Design review of a minibinder against a Parabasalia AMMECR1 domain protein

The target was an AMMECR1 domain-containing protein from Parabasalia.

Target sequence: MEATKLMCFVCFEALENKVTGCHKNIFRKQAPETDNRECPMFVTWKKNGNLRGCIGIFKEIPLWDGLQEYAVIAGTQDRRFSPIIKDELPKLDCGISLLHSFEPGNDVLDWTVGKHGIRLFIDGYSATYLPEVASEQGWTKEEALRSLARKAGYPREFGPSEYSKARIERYQSAKLHATWEEYEKAQQESAL

Starting binder, 64 residues: EEKYEGYWAVIYKGKKYYVFMVFLDEDDEDYFYVDIFDKDGDYYEVRIRKDEFDNDLDFEFVNQ

The predicted pose of the binder on its target:
Amino acid sequence: MEATKLMCFVCFEALENKVTGCHKNIFRKQAPETDNRECPMFVTWKKNGNLRGCIGIFKEIPLWDGLQEYAVIAGTQDRRFSPIIKDELPKLDCGISLLHSFEPGNDVLDWTVGKHGIRLFIDGYSATYLPEVASEQGWTKEEALRSLARKAGYPREFGPSEYSKARIERYQSAKLHATWEEYEKAQQESAL
Amino acid sequence: EEKYEGYWAVIYKGKKYYVFMVFLDEDDEDYFYVDIFDKDGDYYEVRIRKDEFDNDLDFEFVNQ
Repeated sequence: MEATKLMCFVCFEALENKVTGCHKNIFRKQAPETDNRECPMFVTWKKNGNLRGCIGIFKEIPLWDGLQEYAVIAGTQDRRFSPIIKDELPKLDCGISLLHSFEPGNDVLDWTVGKHGIRLFIDGYSATYLPEVASEQGWTKEEALRSLARKAGYPREFGPSEYSKARIERYQSAKLHATWEEYEKAQQESAL
Repeated sequence: EEKYEGYWAVIYKGKKYYVFMVFLDEDDEDYFYVDIFDKDGDYYEVRIRKDEFDNDLDFEFVNQ
């Protein structure tokens, strides 16, 4: 799974259509009709370098329709922020994160800090970290697992003596971002 | 705190946390999950209804 600029442009197009009332179909129509891939995803809007909206879902959903849907959800339904308005569009960066390569770990340590996100399962408790979490926090695997067990609500300290009671699922993310300027340039080039 | 400057803050049950991520409940799109953490490494996942976001007395976003 690779993230592409076209995917970011589909997000910009969907958001622009939503906030302006336009009906552009320049980039969405470039998505191959035979591309039936599904994946969980997050769409992130930044304005002048600052978070402006970010919503995702961990369910596998159709890639191209999902990008359109979550571009609008992240831009207009993130209640941390007011809905993005037309005048903000030129100041936006669009980021996407496509979650892929979900696989069971052989044990709770069977993942790579900085490469994998993880889902921990222990005694009916579960929780998930995105791939960048442990590396951004400066955690070892053991620290990340202890933290993730707490996040799941597990009532005891999760240390090495309890690892055999648990399992993980590891996964990766494909990320890319694009600016409004890149989107506008690509629109002009597509009109040729 | 400097370490957490890139995160949006929230007051949850009277205590300050930082928002890690927000995502939709796969089984009910009327609900968000909000993952939060504090400076001591305590993490929580809070399920909140989209239309009750501003009305939850135990859960308030602190604007930048």

Every structure and outcome described here was computed, and none was tested by experiment.

The first mutant combined F20M and E26D. In the starting binder, which served as the reference, F20 lay on the second strand against target V133, and E26 reached from a loop to target K59. By the model, the mutant was about as likely to bind as the reference, and it was not kept. M20 still touched V133, while D26 stayed beside K59 and hydrogen-bonded to its backbone. Binder D42 also came against target R150. Both replacements kept the character of the original, one hydrophobic and one acidic, which may explain why little changed.

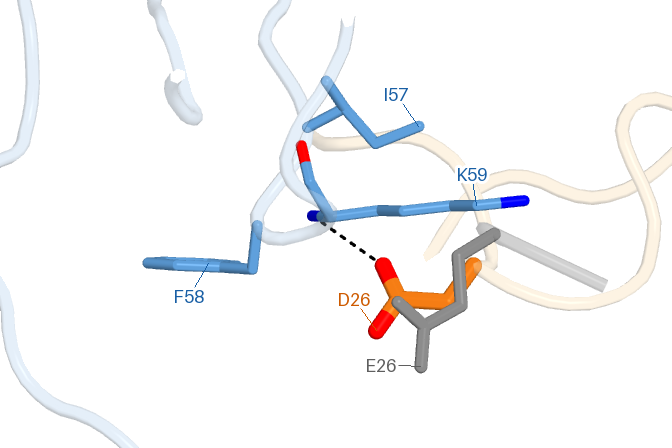
Binder mutation E26D with target I57, F58 and K59, showing the old side chain in gray, the new one in orange and the target's residues in blue. Only one of the repeated predictions is pictured each time, with dashes for its possible hydrogen bonds; the discussion ignores those that don't recur across predictions.

The next mutant paired F20Y with Y44L. F20 touched target V133, whereas Y44, on the binder's fourth strand, had no steady contact with the target. The model judged this mutant more likely to bind, and it became the reference. Y20 covered target L130 as well as V133, and L44 remained out of contact. Elsewhere, binder F53 gained contact with target R80, and binder D35 no longer pressed against target K151. Tyrosine plausibly suited a hydrophobic patch bordered by the target's acidic E132, but the two mutations were not separated, so neither could take the credit.

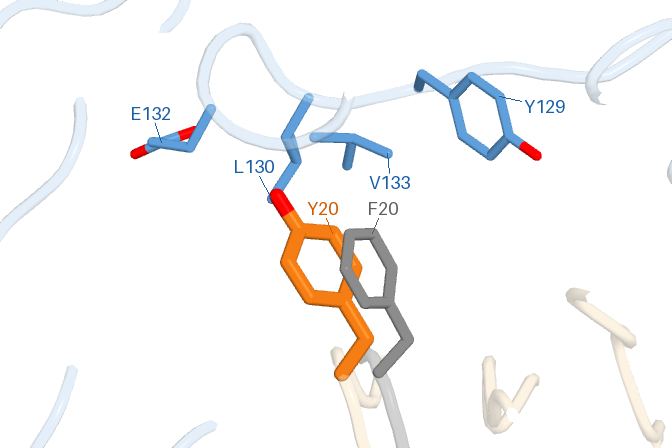
Binder mutation F20Y with target Y129, L130, E132 and V133.

K3L changed a loop residue near the binder's N-terminus that had no lasting contact with the target. The predicted likelihood of binding was essentially unchanged, and the mutation was dropped. L3 found no partner either, so the added hydrophobic surface apparently had nothing to bury itself against.

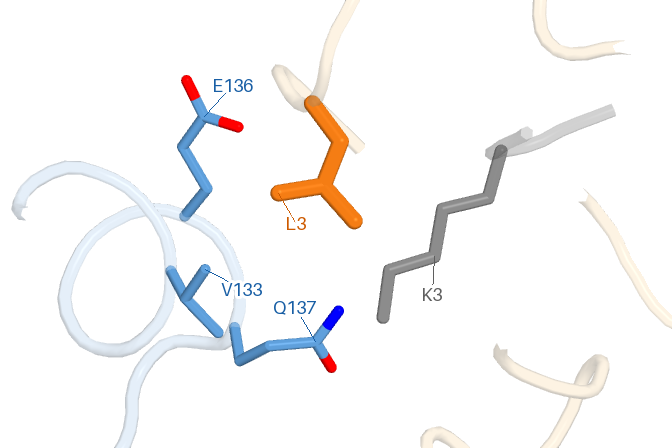
Binder mutation K3L with target V133, E136 and Q137, the old binder overlaid on the new pose.

D51M replaced a loop aspartate that only grazed target R79. This mutant was far less likely to bind, by the model, and the reference stood. The binder could no longer be placed with confidence, so there were no new contacts to interpret. So light a contact did not explain so large a loss. Aspartate often stabilizes turns, and it may have shaped this loop or supplied useful negative charge near the arginine.

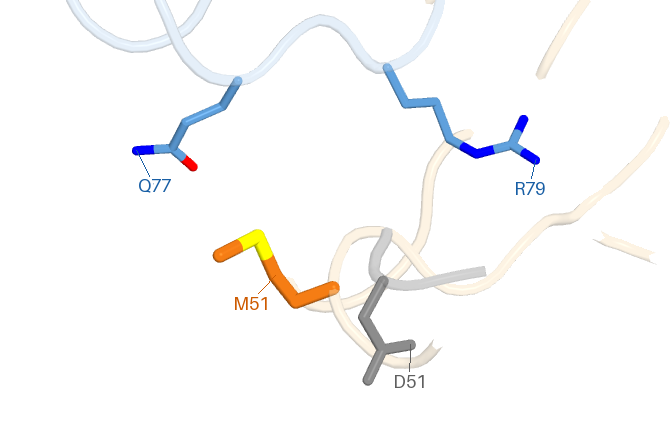
Binder mutation D51M with target Q77 and R79.

F23A and L57A were then made together. F23, on the second strand, rested against target F42, G56 and F58, while L57 was a loop residue with no steady target contact. Binding became more likely in the model, and both mutations were carried into a new reference. A23 still touched F42 and F58, though not G56, and A57 made no contact. Binder E26 now also reached target I57. A methyl group seemed to be enough for this aromatic patch, but the gain could equally have come from an indirect effect of L57A.

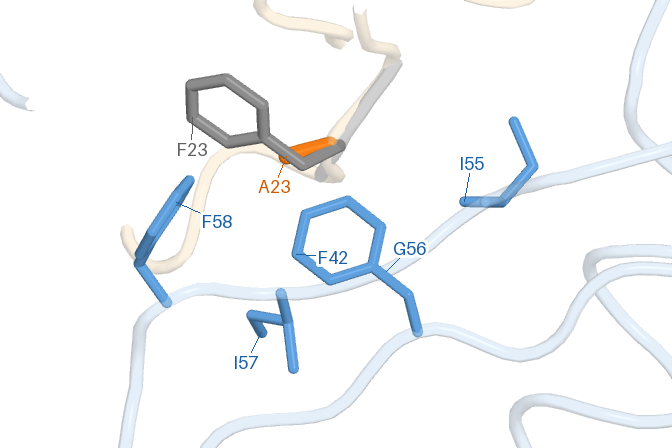
Binder mutation F23A with target F42, I55, G56, I57 and F58.

Another mutant combined Y20Q with the reversion A23F. In the current reference, Y20 touched target L130 and V133 and hydrogen-bonded to E132, and A23 touched target F42 and F58. The model rated it about as likely to bind, so the reference was retained. Q20 kept only the V133 contact, F23 recovered its contact with G56, and binder Y4 came against target Q137. Either the two mutations offset each other or neither mattered much. In both cases, the result argued against phenylalanine at position 23 being a serious liability.

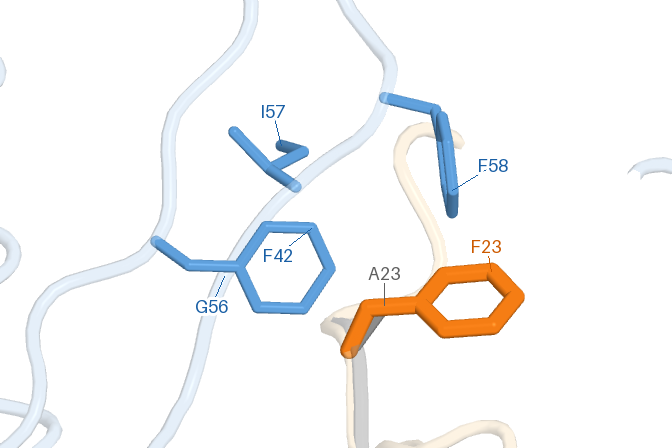
Binder mutation A23F with target F42, G56, I57 and F58.

A23N, made alone, put an amide in place of the methyl group facing target F42 and F58. The model found the mutant far less likely to bind, and it was set aside. N23 touched the same phenylalanines, while binder Y20 lost its hydrogen bond to target E132. Since both alanine and phenylalanine had been accommodated here, size was an unlikely cause. More probably, the polar amide was buried against aromatic rings without a hydrogen-bonding partner. Asparagine is also a poor strand former, and the flanking binder residues V22 and L24 made backbone hydrogen bonds to target G56.

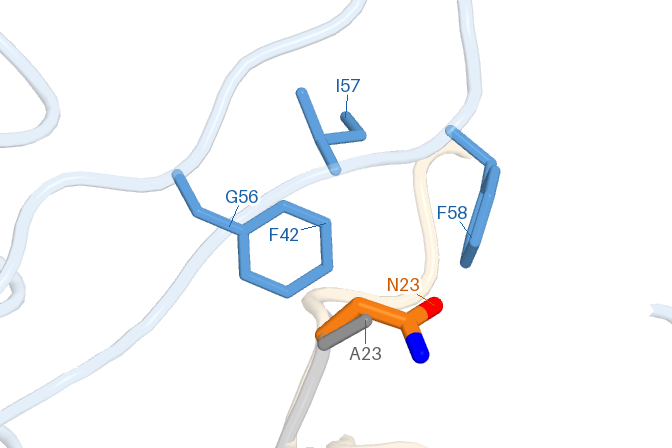
Binder mutation A23N with target F42, G56, I57 and F58.

D42F and Y43L altered neighbors on the binder's fourth strand. D42 formed a salt bridge with target R150. Y43 nestled among target Y129, V133, Q137, W139 and K151, and hydrogen-bonded to Q137. Predicted binding became far less likely, and neither mutation was kept. The new phenylalanine touched R150 but could not pair with its charge, and L43 reached only Y129 and K151. Binder Y20 lost target L130, and a new salt bridge from binder E45 to target K151 did not make up the difference. The lost charge pair and the less well filled pocket could both have contributed.

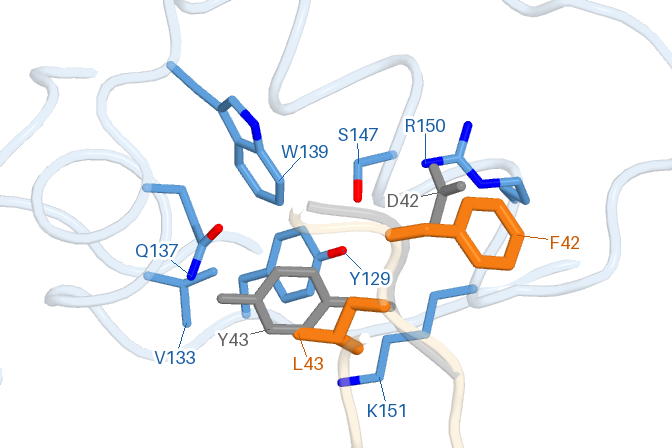
Binder mutations Y43L and D42F with target Y129, V133, Q137, W139, S147, R150 and K151.

V19A was tried with D51L. V19, on the second strand, just brushed target R80, and D51 in this reference made a backbone hydrogen bond to target R79. By the model, the pair left the binder far less likely to bind, and the reference was unchanged. No reliable pose emerged. The resemblance to D51M suggested that the loop did not tolerate a hydrophobic replacement for its aspartate, although V19A might also have weakened the strand.

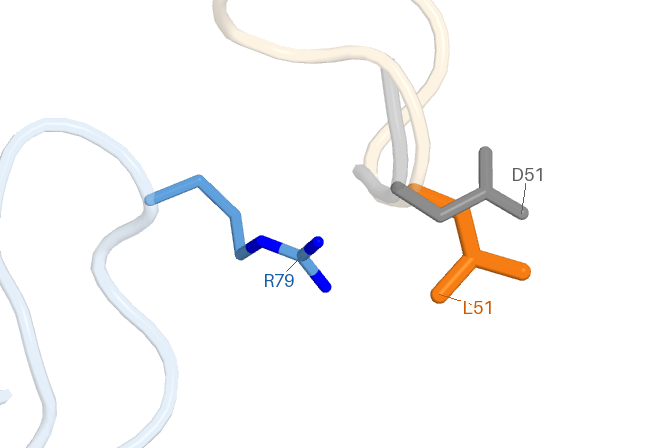
Binder mutation D51L with target R79.

Y43M changed, on its own, the tyrosine that hydrogen-bonded to target Q137 and touched Y129, V133, W139 and K151. This mutant was less likely to bind in the model and was not adopted. M43 kept Y129 and V133 but lost the rest, and binder Y20 lost its contacts with target L130 and E132. Binder V19 and E45 picked up contacts with target R80 and K151, respectively. Taken with the leucine variant, this suggested that the pocket favored a broad ring with a polar tip over an aliphatic chain.

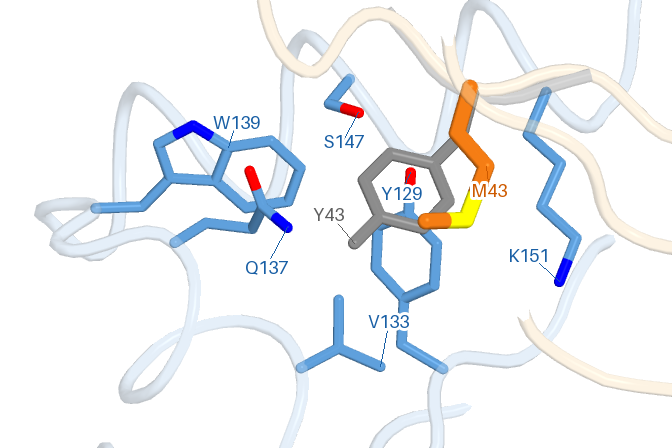
Binder mutation Y43M with target Y129, V133, Q137, W139, S147 and K151.

W8F exchanged one aromatic residue for another in a binder loop, where the tryptophan leaned on target R80 and F81. The model made this mutant more likely to bind, and it took over as the reference. F8 touched the same residues, so the contacts alone did not explain the gain. The smaller ring may simply have fitted more easily against the arginine and phenylalanine.

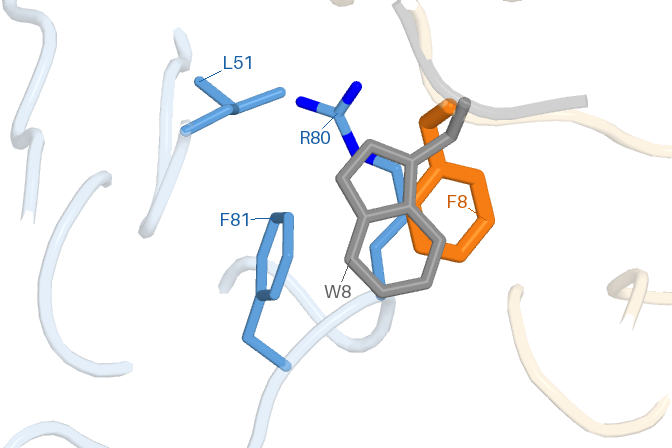
Binder mutation W8F with target L51, R80 and F81.

Y20F and F53D came next. Y20 lay against target L130 and V133 with a hydrogen bond to E132, and F53, in a loop, lay against target R79 and R80. Binding was far less likely by the model, and the mutant was discarded. Its pose was too uncertain for contacts to be read. The starting binder had formed an interface with F20, which made F53D the stronger suspect, although it was not isolated. An aspartate might seem a natural partner for arginines, but it could not offer the flat surface that the ring had provided.

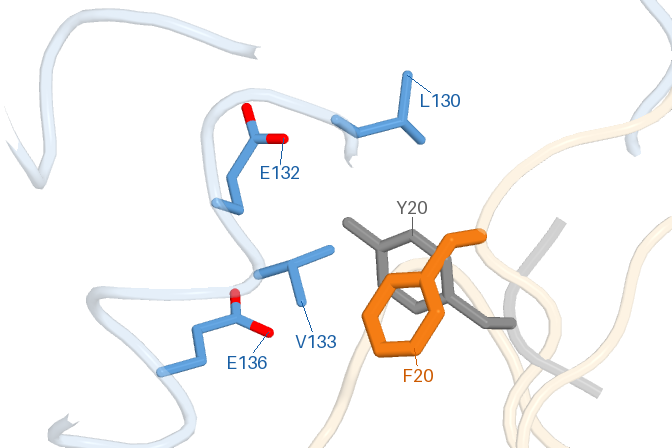
Binder mutation Y20F with target L130, E132, V133 and E136.

M21F changed a second-strand residue that sat among target F42, F58 and L130. The model saw no real difference in the likelihood of binding, and methionine stayed. F21 touched the same residues, while binder Y20 lost its hydrogen bond to target E132. The patch appeared to accept either large hydrophobic side chain, and that hydrogen bond seemed dispensable in this setting.

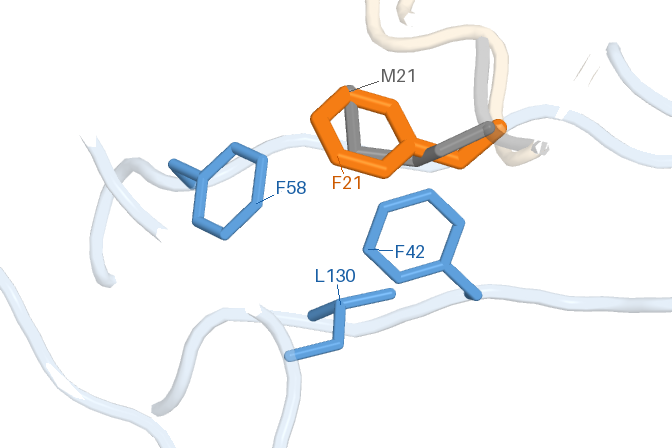
Binder mutation M21F with target F42, F58 and L130.

D54W replaced a loop aspartate that lay against target R79 and formed a salt bridge with it. The mutant was predicted to be far less likely to bind and was not carried forward. W54 still touched R79, but the salt bridge was gone, as were the arginine's backbone hydrogen bond with binder D51 and its contact with binder F61. A new contact between binder L24 and target I73 did not compensate. The aspartate had probably helped hold R79 where its other partners could reach it.

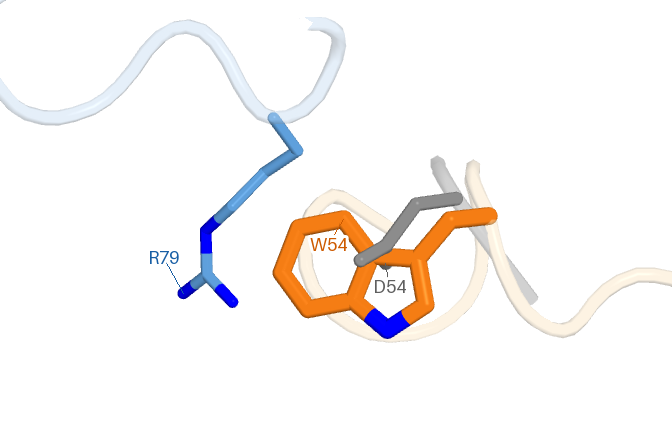
Binder mutation D54W with target R79.

F53N changed only the ring that rested against target R79 and R80. By the model, this mutant was less likely to bind, and the reference was kept. N53 had no steady target contact, and binder D51 lost its hydrogen bond to R79 while binder D54 no longer lay as closely against it. New contacts from binder V19, L24 and I48 to target R80, I57 and R79, respectively, did not offset this. In line with the aspartate variant, a small polar residue seemed unable to replace the ring's support for the arginines.

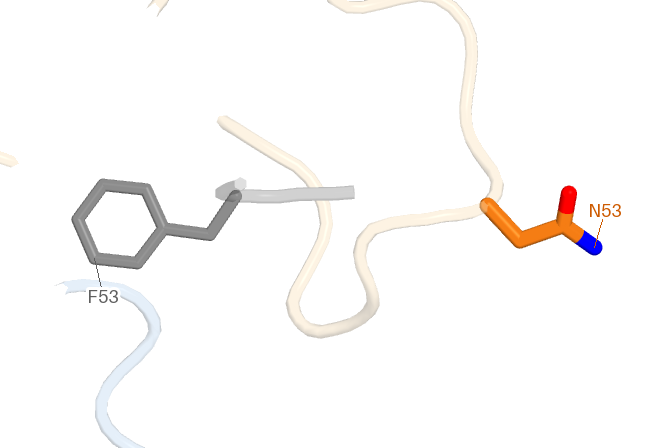
Binder mutation F53N with the old binder overlaid on the new pose and no target residue near enough to draw.

The best design overall was the W8F mutant, which also carried F20Y, F23A, Y44L and L57A. By the model, it was far more likely to bind than the starting binder, and its interface was predicted with confidence.

Final binder: EEKYEGYFAVIYKGKKYYVYMVALDEDDEDYFYVDIFDKDGDYLEVRIRKDEFDNDADFEFVNQ

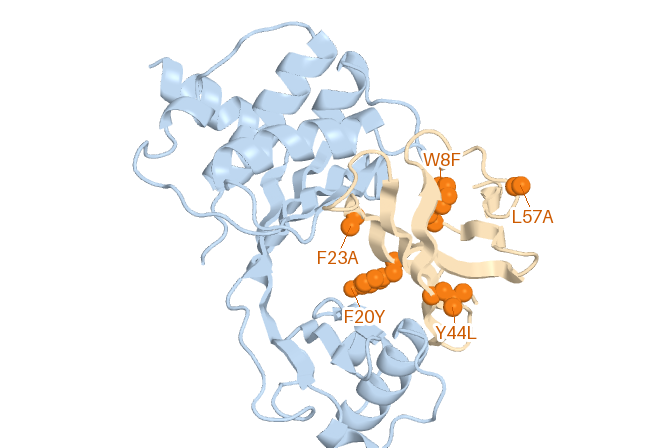
The whole final complex, with the target in pale blue, the binder in pale orange and the side chains that differ from the start as orange spheres.

For this target, the predictions favored a binder strand paired with the target's strand at G56, through the backbones of binder V22 and L24, with nonpolar side chains facing target F42, F58 and L130. Methionine or phenylalanine served at binder position 21, and alanine or phenylalanine at 23. Beside the target's helices, they favored tyrosine at binder position 43, filling the pocket around Y129, Q137 and W139. The best design also had binder D42 and D35 paired with target R150 and K151, though neither was tested alone, and tyrosine at the more tolerant position 20.

At the target's R79 to F81 loop, the predictions favored both rings and acids, each in its own place: phenylalanine at binder positions 8 and 53, and aspartate at 51 and 54. The changes they disfavored were asparagine at 23, an aliphatic residue at 43, a small polar residue at 53, and a hydrophobic residue at 51 or 54, even where the aspartate seemed to make little contact.